The starting design is an antibody Fv, a pair of heavy-chain and light-chain variable domains, and it has no reliably predicted position on its target. That target is a lysozyme inhibitor LprI family protein from Acinetobacter baumannii, possibly a single domain of it.

Target sequence: MGIVSQNIDSPTNPVRFKLKEAQRAWIQYKEKDCQFQSSPVLKGSLYPFVHNACLVEKTENRIKELQDMQECRSGNEPGCL

Starting design: VH: EVQLQQSGPELVKPGASVKISCKTSGYTSTRYVEYWVKQSLGKSLEWIGGNYPVLGIITYKQFFKGKATLTVDKSSSTAYMELRSLTSEDSAVYYCARIDLDGGLLFFFWGQGTSVTVSS VL: DIVMTQSQKFMSTSVGDRVSVTCKSSQNVNSELAWYQQKPGQSPKALIYSTSTRYSGVPDHFTGSGSGTDFTLTISNVQSADLAEYFCQQHFDLTLTFGGGTKLEIK

Structure prediction before any mutation:
């Protein structure tokens, strides 16, 4: 990710590790939530389409969120949170 | 809340084309199917074709391939169906409809219908 | 495409009666079936989806049942306002096909 590529890992700066853990949790959330959102069409040919549309939407939103974090921190602006 | 507003009635001659619009307003899910339905007088509802916009997929019932063309203008939240080479058998009320999926529920929305009358 | 069949085109009933509208699919649609009510000159209105889940604002005298290929909409204690045509639709497959409809007439 862009934020990870701009940080130097060190024993006292676990930013890359914490981001990696956040992404693992987000992947599980994405999968479970999209199963939930698609549950009314479960087992039909419509399910893969609705489920994949959900995954695309969540992934695009997450990419934008990470890009916003990278832009904010690159500008060294107070209140980036 | 969510409303689908269709363009007004069409009275046209055989061989012409018409383009029906369907504008969505109000809050909607991004997870939806949008589709079109034909209802001739005293007859059942016929599924014409559908649009799965997040995936960019459009499907048609075989009978309506070549008759109907579905398009979407995302910037105006407006879907279109063009019917070409009209005959008297195309005279019907045409509906746009949506099924939105949100929070594990389904939400059903229908336009008010557009009457198309083909006569000489 | 999945063919949805409503074998009864017309049904006559009286206020207060119980009526069952049936729908059969040409293949297993699991529980992914909706019921619509359409009154003359109006767009269809959803009553039930996923076989038995009542849509918001729908009176509880409409109930849905069935699974697989055989589905039923039951209207208990029929009201005069229930004069309408009733359609099933499967939401299992991409091609969202409808049944032929059943007109309910109130005596």
């Amino acid at each position: 990710m862009g934020i990870v590529s701009q940080n130097i890992d060190s024993p006292t700066n676990p930013v890359r590790f914490k981001l990696k853990e956040a992404q693992r949790a987000w992947i599980q959330y994405k999968e479970k939530d999209c199963q939930f959102q698609s549950s009314p069409v479960l087992k039909g040919s419509l399910y893969p389409f609705v489920h994949n549309a959900c995954l695309v939407e969540k992934t695009e939103n997450r990419i934008k969120e990470l890009q916003d974090m990278q832009e904010c921190r690159s500008g060294n602006e107070p209140g980036c949170l | 809340e969510v409303q689908l507003q269709q363009s007004g009635p069409e009275l046209v001659k055989p061989g012409a084309s018409v383009k029906i619009s369907c504008k969505t307003s109000g809050y909607t899910s991004t997870r939806y199917v949008e589709y079109w339905v034909k209802q001739s007088l005293g007859k059942s509802l016929e599924w014409i074709g559908g649009n799965y916009p997040v995936l960019g997929i459009i499907t048609y019932k075989q009978f309506f391939k070549g008759k109907a063309t579905l398009t979407v203008d995302k910037s105006s939240s407006t879907a279109y169906m063009e019917l070409r080479s009209l005959t008297s058998e195309d005279s019907a009320v045409y509906y746009c409809a949506r099924i939105d999926l949100d929070g594990g529920l389904l939400f059903f929305f229908w336009g008010q219908g557009t009457s198309v009358t083909v006569s000489s | 495409d999945i063919v949805m069949t409503q074998s009864q085109k017309f049904m006559s009933t009286s206020v207060g009666d119980r009526v069952s509208v049936t729908c059969k699919s040409s293949q297993n649609v699991n529980s992914e079936l909706a019921w619509y009510q359409q009154k003359p000159g109006q767009s269809p209105k959803a009553l039930i989806y996923s076989t038995s889940t009542r849509y918001s604002g729908v009176p509880d005298h409409f109930t849905g049942s069935g699974s697989g290929t055989d589905f039923t909409l039951t209207i208990s204690n029929v009201q005069s306002a229930d004069l309408a045509e009733y359609f099933c639709q499967q939401h299992f497959d991409l091609t969202l096909t409808f049944g032929g409809g059943t007109k309910l007439e109130i005596k």

All structures and effects on binding described here come from computation, and none is measured. Residues are numbered sequentially along each chain, not by an antibody convention. Each mutant is built on the running best and compared with it.

Heavy-chain G103S, in CDR-H3, is predicted to impair binding. Neither the glycine nor the serine version settles convincingly on the target, so contacts cannot explain the difference. The starting design remains the running best.

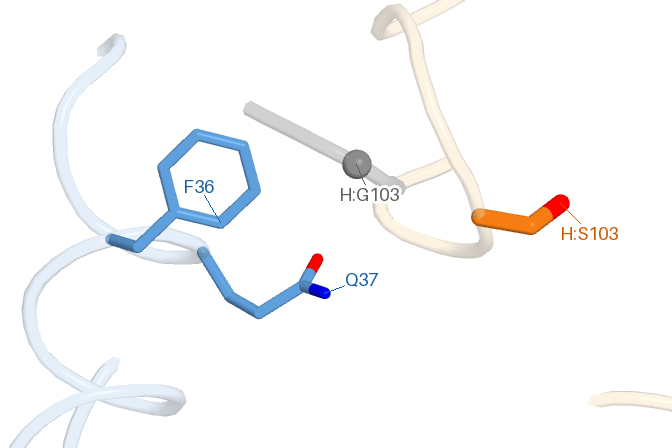
Heavy-chain G103S is shown beside target Phe36 and Gln37, with the old side chain gray, the new one orange and target residues blue. The close-ups each come from a single predicted structure, whose polar contacts are dashed; only those that persist from model to model count as bonds in the text.

With light-chain E32Y in CDR-L1 and H91Y in CDR-L3, predicted affinity rises. The antibody now takes up a defined position. Light-chain Tyr32 lies against the target loop at Pro40, Val41 and Leu42 and hydrogen-bonds to the Leu42 backbone, while light-chain Tyr91 rests on target Val41. Aromatic rings plausibly cover this nonpolar stretch better than a charged glutamate and a polar histidine, although the contribution of each replacement is unknown. This mutant becomes the running best.

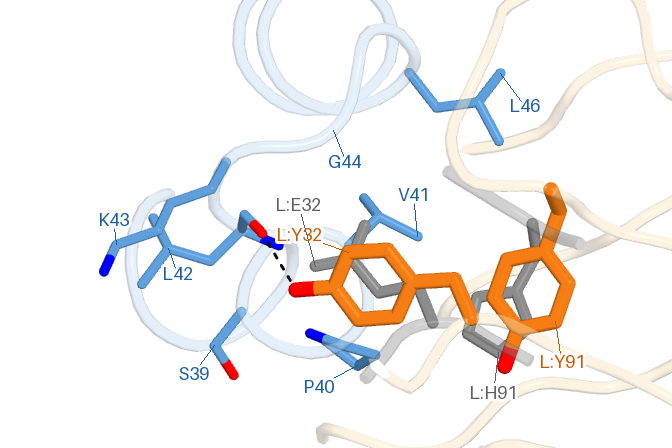
Light-chain E32Y and H91Y are shown with target Pro40, Val41, Leu42 and neighboring residues.

Heavy-chain V54W, in CDR-H2, ranks far lower. Heavy-chain Val54 fits against Ala53 and Val56 on a target helix, whereas the tryptophan mutant cannot be placed with confidence. The large indole probably has no room where the compact valine sits, and valine is retained.

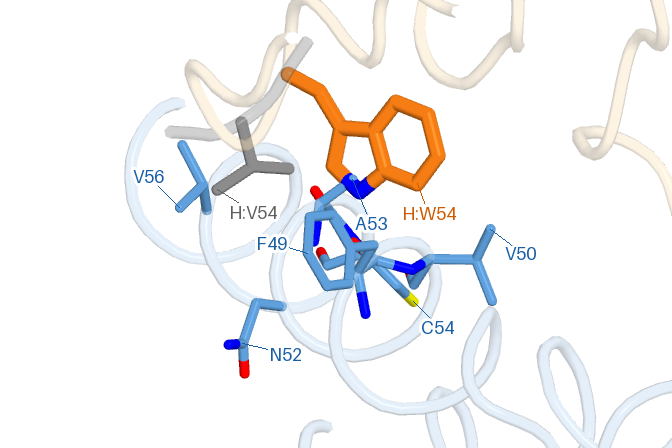
Heavy-chain V54W is laid onto the earlier design's pose, beside target Ala53, Val56 and nearby residues.

Heavy-chain V33F, in CDR-H1, is predicted to be harmless but no improvement. Valine touches target Leu46, and phenylalanine keeps that contact while reaching target Val50. Elsewhere, light-chain Tyr32 trades its packing on target Leu42 for Lys43 and Gly44 and adds a hydrogen bond to the Lys43 backbone. The position appears to accept a larger hydrophobic group without net benefit, so the running best is unchanged.

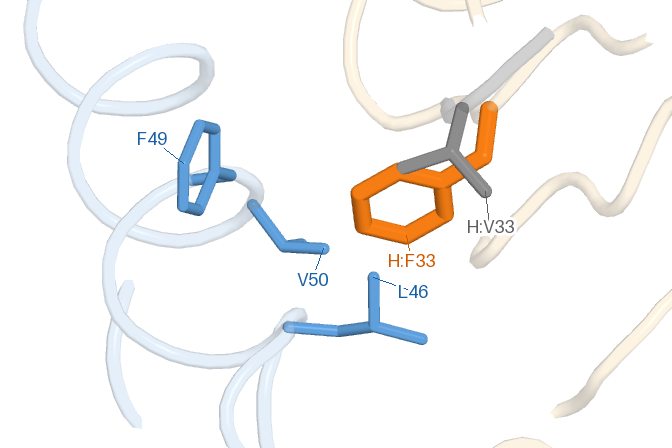
Heavy-chain V33F is shown with target Leu46, Phe49 and Val50.

Combining heavy-chain R31Y in CDR-H1 with V54I in CDR-H2 makes predicted affinity fall sharply. In the running best, heavy-chain Arg31 lies along target Gln37 and Cys54 and forms a salt bridge with target Glu57, while heavy-chain Val54 meets target Ala53 and Val56. The mutant has no dependable binding mode. Tyrosine cannot supply the positive charge, and isoleucine may crowd the helix; either or both could be responsible. Neither is carried forward.

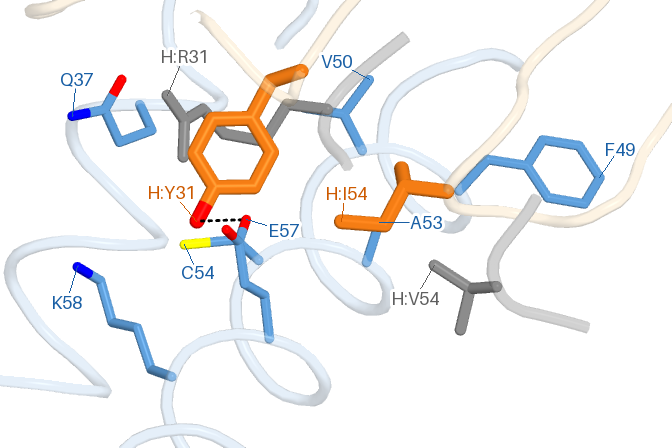
Heavy-chain R31Y and V54I are shown with target Gln37, Ala53, Cys54, Glu57 and their neighbors.

Heavy-chain G103S, now made in the design carrying both light-chain tyrosines, again ranks lower. Here the backbone of heavy-chain Gly103 hydrogen-bonds to target Gln37, and with serine the placement of the antibody becomes uncertain. Glycine may allow a close approach, or a backbone conformation, that even a small side chain hinders. The glycine stays.

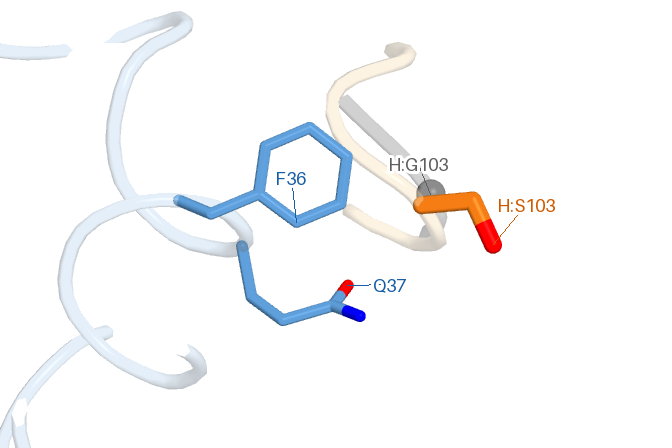
Heavy-chain G103S is shown next to target Phe36 and Gln37.

Heavy-chain R31Q together with L106F, in CDR-H3, is predicted to be very harmful. The original heavy-chain Arg31 pairs with target Glu57 and heavy-chain Leu106 rests on target Pro40, but the mutant yields no trustworthy complex. Neutral glutamine cannot form the salt bridge, and phenylalanine may fit poorly against the proline. This result and the earlier one with R31Y are consistent with a need for arginine, though neither isolates it. Both replacements are dropped.

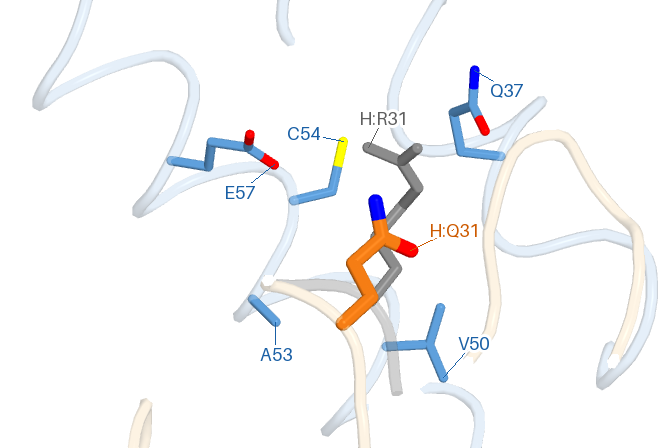
Heavy-chain R31Q is shown with target Gln37, Val50, Ala53, Cys54 and Glu57.

Light-chain D93P, in CDR-L3, is predicted to impair binding severely. The aspartate hydrogen-bonds to target Ser45, and the proline mutant lacks a well-defined position. Proline removes the polar side chain and the backbone NH while restricting the shape of the loop, any of which could disturb this contact. Aspartate is kept.

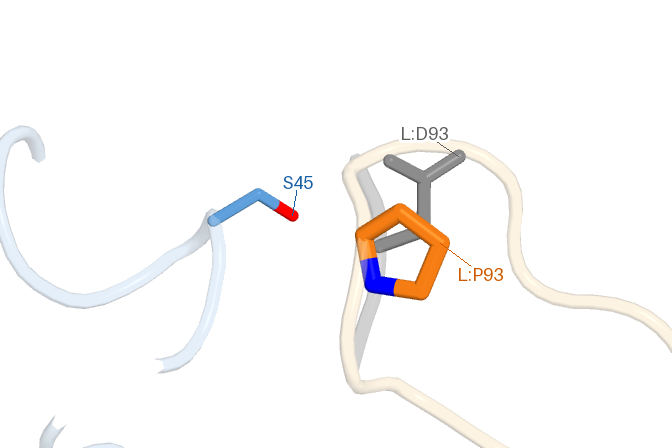
Light-chain D93P is shown beside target Ser45.

Predicted affinity falls steeply with heavy-chain L101G, in CDR-H3. The leucine nestles among target Ser38, Pro40, Val41 and Val50, where the loop and helical surfaces meet. With glycine, no credible binding mode remains. Removing the side chain probably leaves this largely nonpolar patch uncovered and may also loosen CDR-H3. The running best keeps its leucine.

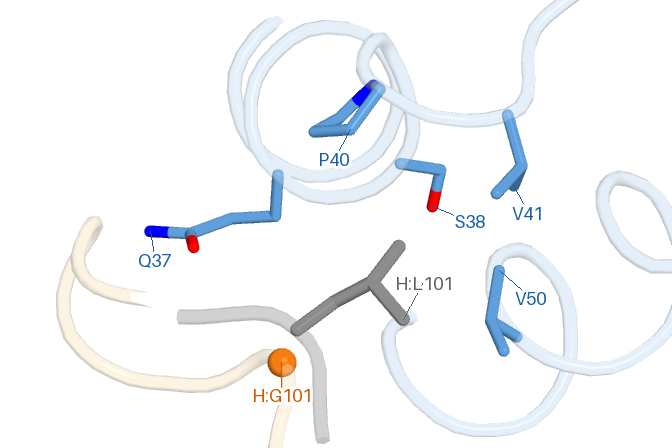
Heavy-chain L101G is laid onto the earlier design's pose, with target Gln37, Ser38, Pro40, Val41 and Val50.

Light-chain F92T, in CDR-L3, ranks lower. Light-chain Phe92 lies over target Gly44 and makes a backbone-to-backbone hydrogen bond with target Ser45, whereas the threonine mutant is not reliably positioned. Threonine has the same backbone groups, so the likely loss is the broad ring, which can cover a glycine and may steady the adjacent bond. The replacement is discarded.

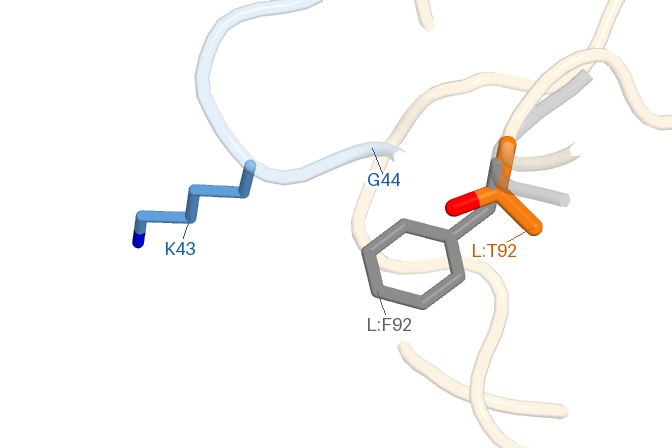
Light-chain F92T is shown with target Lys43 and Gly44.

Heavy-chain L105Q, in CDR-H3, leaves predicted affinity about level. Leucine and glutamine both merely graze target Pro40, and light-chain Tyr32 picks up a contact with target Gly44. A position this peripheral seems to accept either a polar or a nonpolar side chain. The running best does not change.

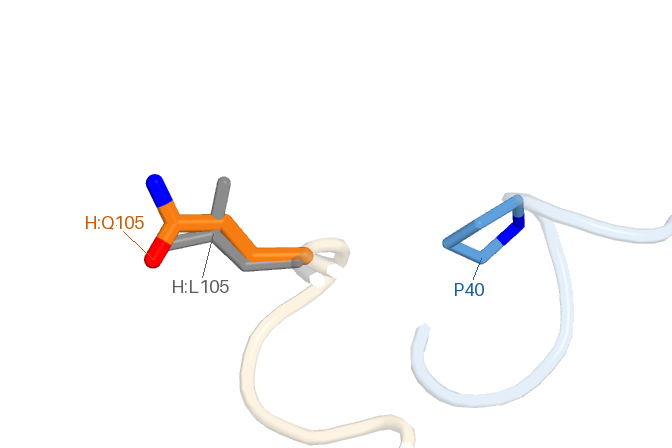
Heavy-chain L105Q is shown near target Pro40.

Heavy-chain G103I is predicted to be harmful. The backbone hydrogen bond from glycine to target Gln37 gives way to an uncertain complex. Since both small, polar serine and branched, nonpolar isoleucine rank below glycine, the difficulty is probably having a side chain here at all. Glycine is again retained.

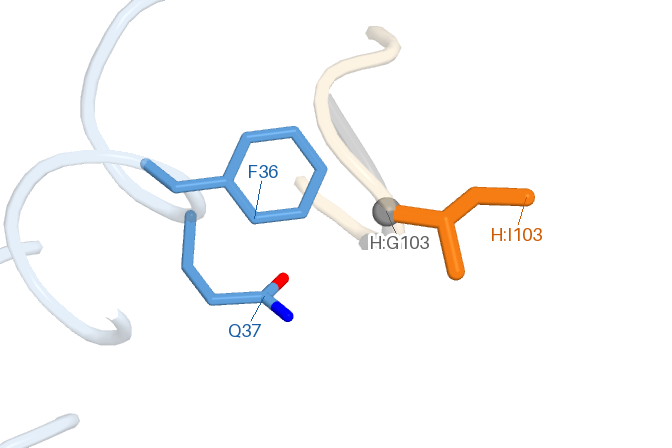
Heavy-chain G103I is shown with target Phe36 and Gln37.

With heavy-chain L101I, predicted affinity falls. Isoleucine matches leucine in size and greasiness, yet the packing on target Ser38, Pro40, Val41 and Val50 is no longer confidently modelled. Together with the larger drop for glycine, this suggests that the site needs both hydrophobic bulk and the shape of leucine, which branches farther from the backbone. Leucine stays.

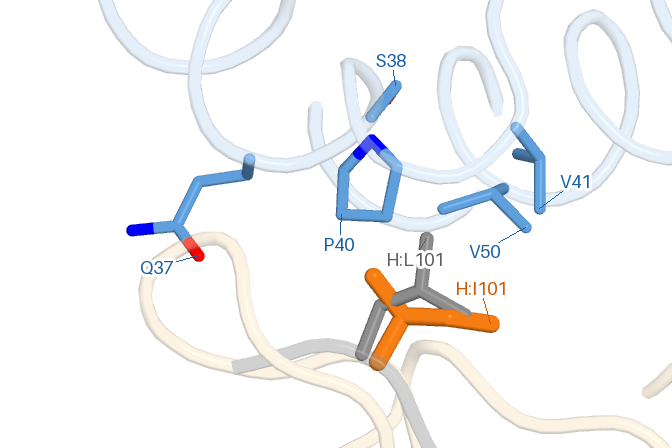
Heavy-chain L101I is shown among target Gln37, Ser38, Pro40, Val41 and Val50.

Heavy-chain Y52F, in CDR-H2, is predicted to improve binding. Tyrosine contacts target Phe49, and phenylalanine keeps that contact while adding target Leu46. Light-chain Tyr32 also meets target Gly44, but it does so in the neutral mutants too. The likelier explanation is that a ring without a hydroxyl sits more comfortably on this hydrophobic surface. The mutant becomes the running best.

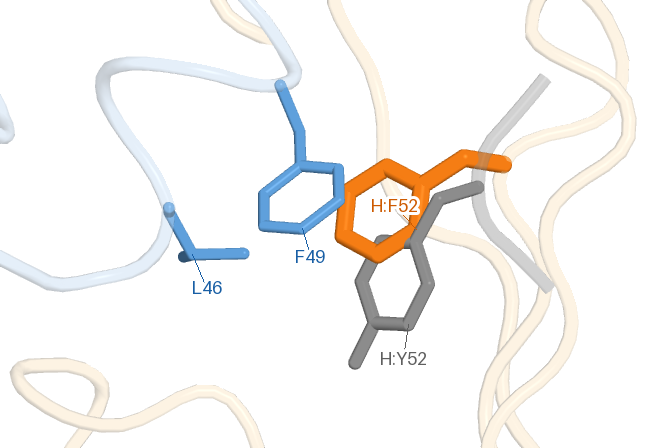
Heavy-chain Y52F is shown with target Leu46 and Phe49.

Heavy-chain T30Y, in CDR-H1, ranks far higher. Threonine touches and hydrogen-bonds to target Glu57 alone. Tyrosine extends along the target helix over Ala53, Val56, Glu57 and Glu60, hydrogen-bonding to Glu60 and, through its backbone, to Glu57. Nearby, heavy-chain Arg31 gains target Val50, while heavy-chain Val54 loses target Ala53. The gain plausibly comes from a ring that covers the nonpolar helix face while carrying a hydroxyl toward an acidic residue. This replacement is carried forward.

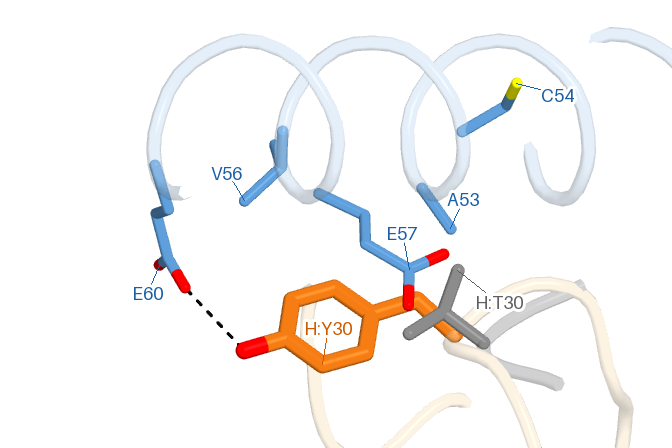
Heavy-chain T30Y is shown with target Ala53, Cys54, Val56, Glu57 and Glu60.

The best design overall combines light-chain E32Y and H91Y with heavy-chain Y52F and T30Y. It ranks far higher than the starting design, although its predicted interface is only moderately confident.

Final design: VH: EVQLQQSGPELVKPGASVKISCKTSGYTSYRYVEYWVKQSLGKSLEWIGGNFPVLGIITYKQFFKGKATLTVDKSSSTAYMELRSLTSEDSAVYYCARIDLDGGLLFFFWGQGTSVTVSS VL: DIVMTQSQKFMSTSVGDRVSVTCKSSQNVNSYLAWYQQKPGQSPKALIYSTSTRYSGVPDHFTGSGSGTDFTLTISNVQSADLAEYFCQQYFDLTLTFGGGTKLEIK

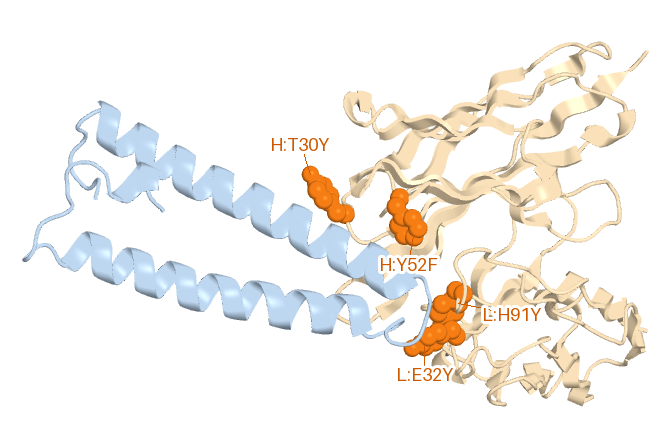
The whole final complex is shown with the target pale blue, the binder pale orange and the side chains that differ from the start as orange spheres.

The predictions favor a binder that grips both the target loop from Pro40 to Ser45 and the adjoining helical surface. On the loop, they favor aromatic cover and hydrogen bonds: light-chain Tyr32 and Tyr91, supported as a pair, with light-chain Phe92 over target Gly44 and light-chain Asp93 at target Ser45. Target Leu46 and Phe49 suit nonpolar partners, notably heavy-chain Phe52, accompanied in the model by heavy-chain Leu55 and Ile57 and light-chain Leu94. Farther along the helix, the favored arrangement is heavy-chain Tyr30 reaching target Glu60, a compact heavy-chain Val54 at target Val56 and, less certainly, a positive heavy-chain Arg31 at target Glu57. Between these regions, heavy-chain position 101 prefers leucine and position 103 glycine.

Heavy-chain positions 33 and 105 tolerate the replacements tried, without predicted gain. The changes to avoid are great bulk at heavy-chain 54, a side chain at heavy-chain 103, removal or reshaping of heavy-chain Leu101, loss of the ring at light-chain 92 and proline at light-chain 93.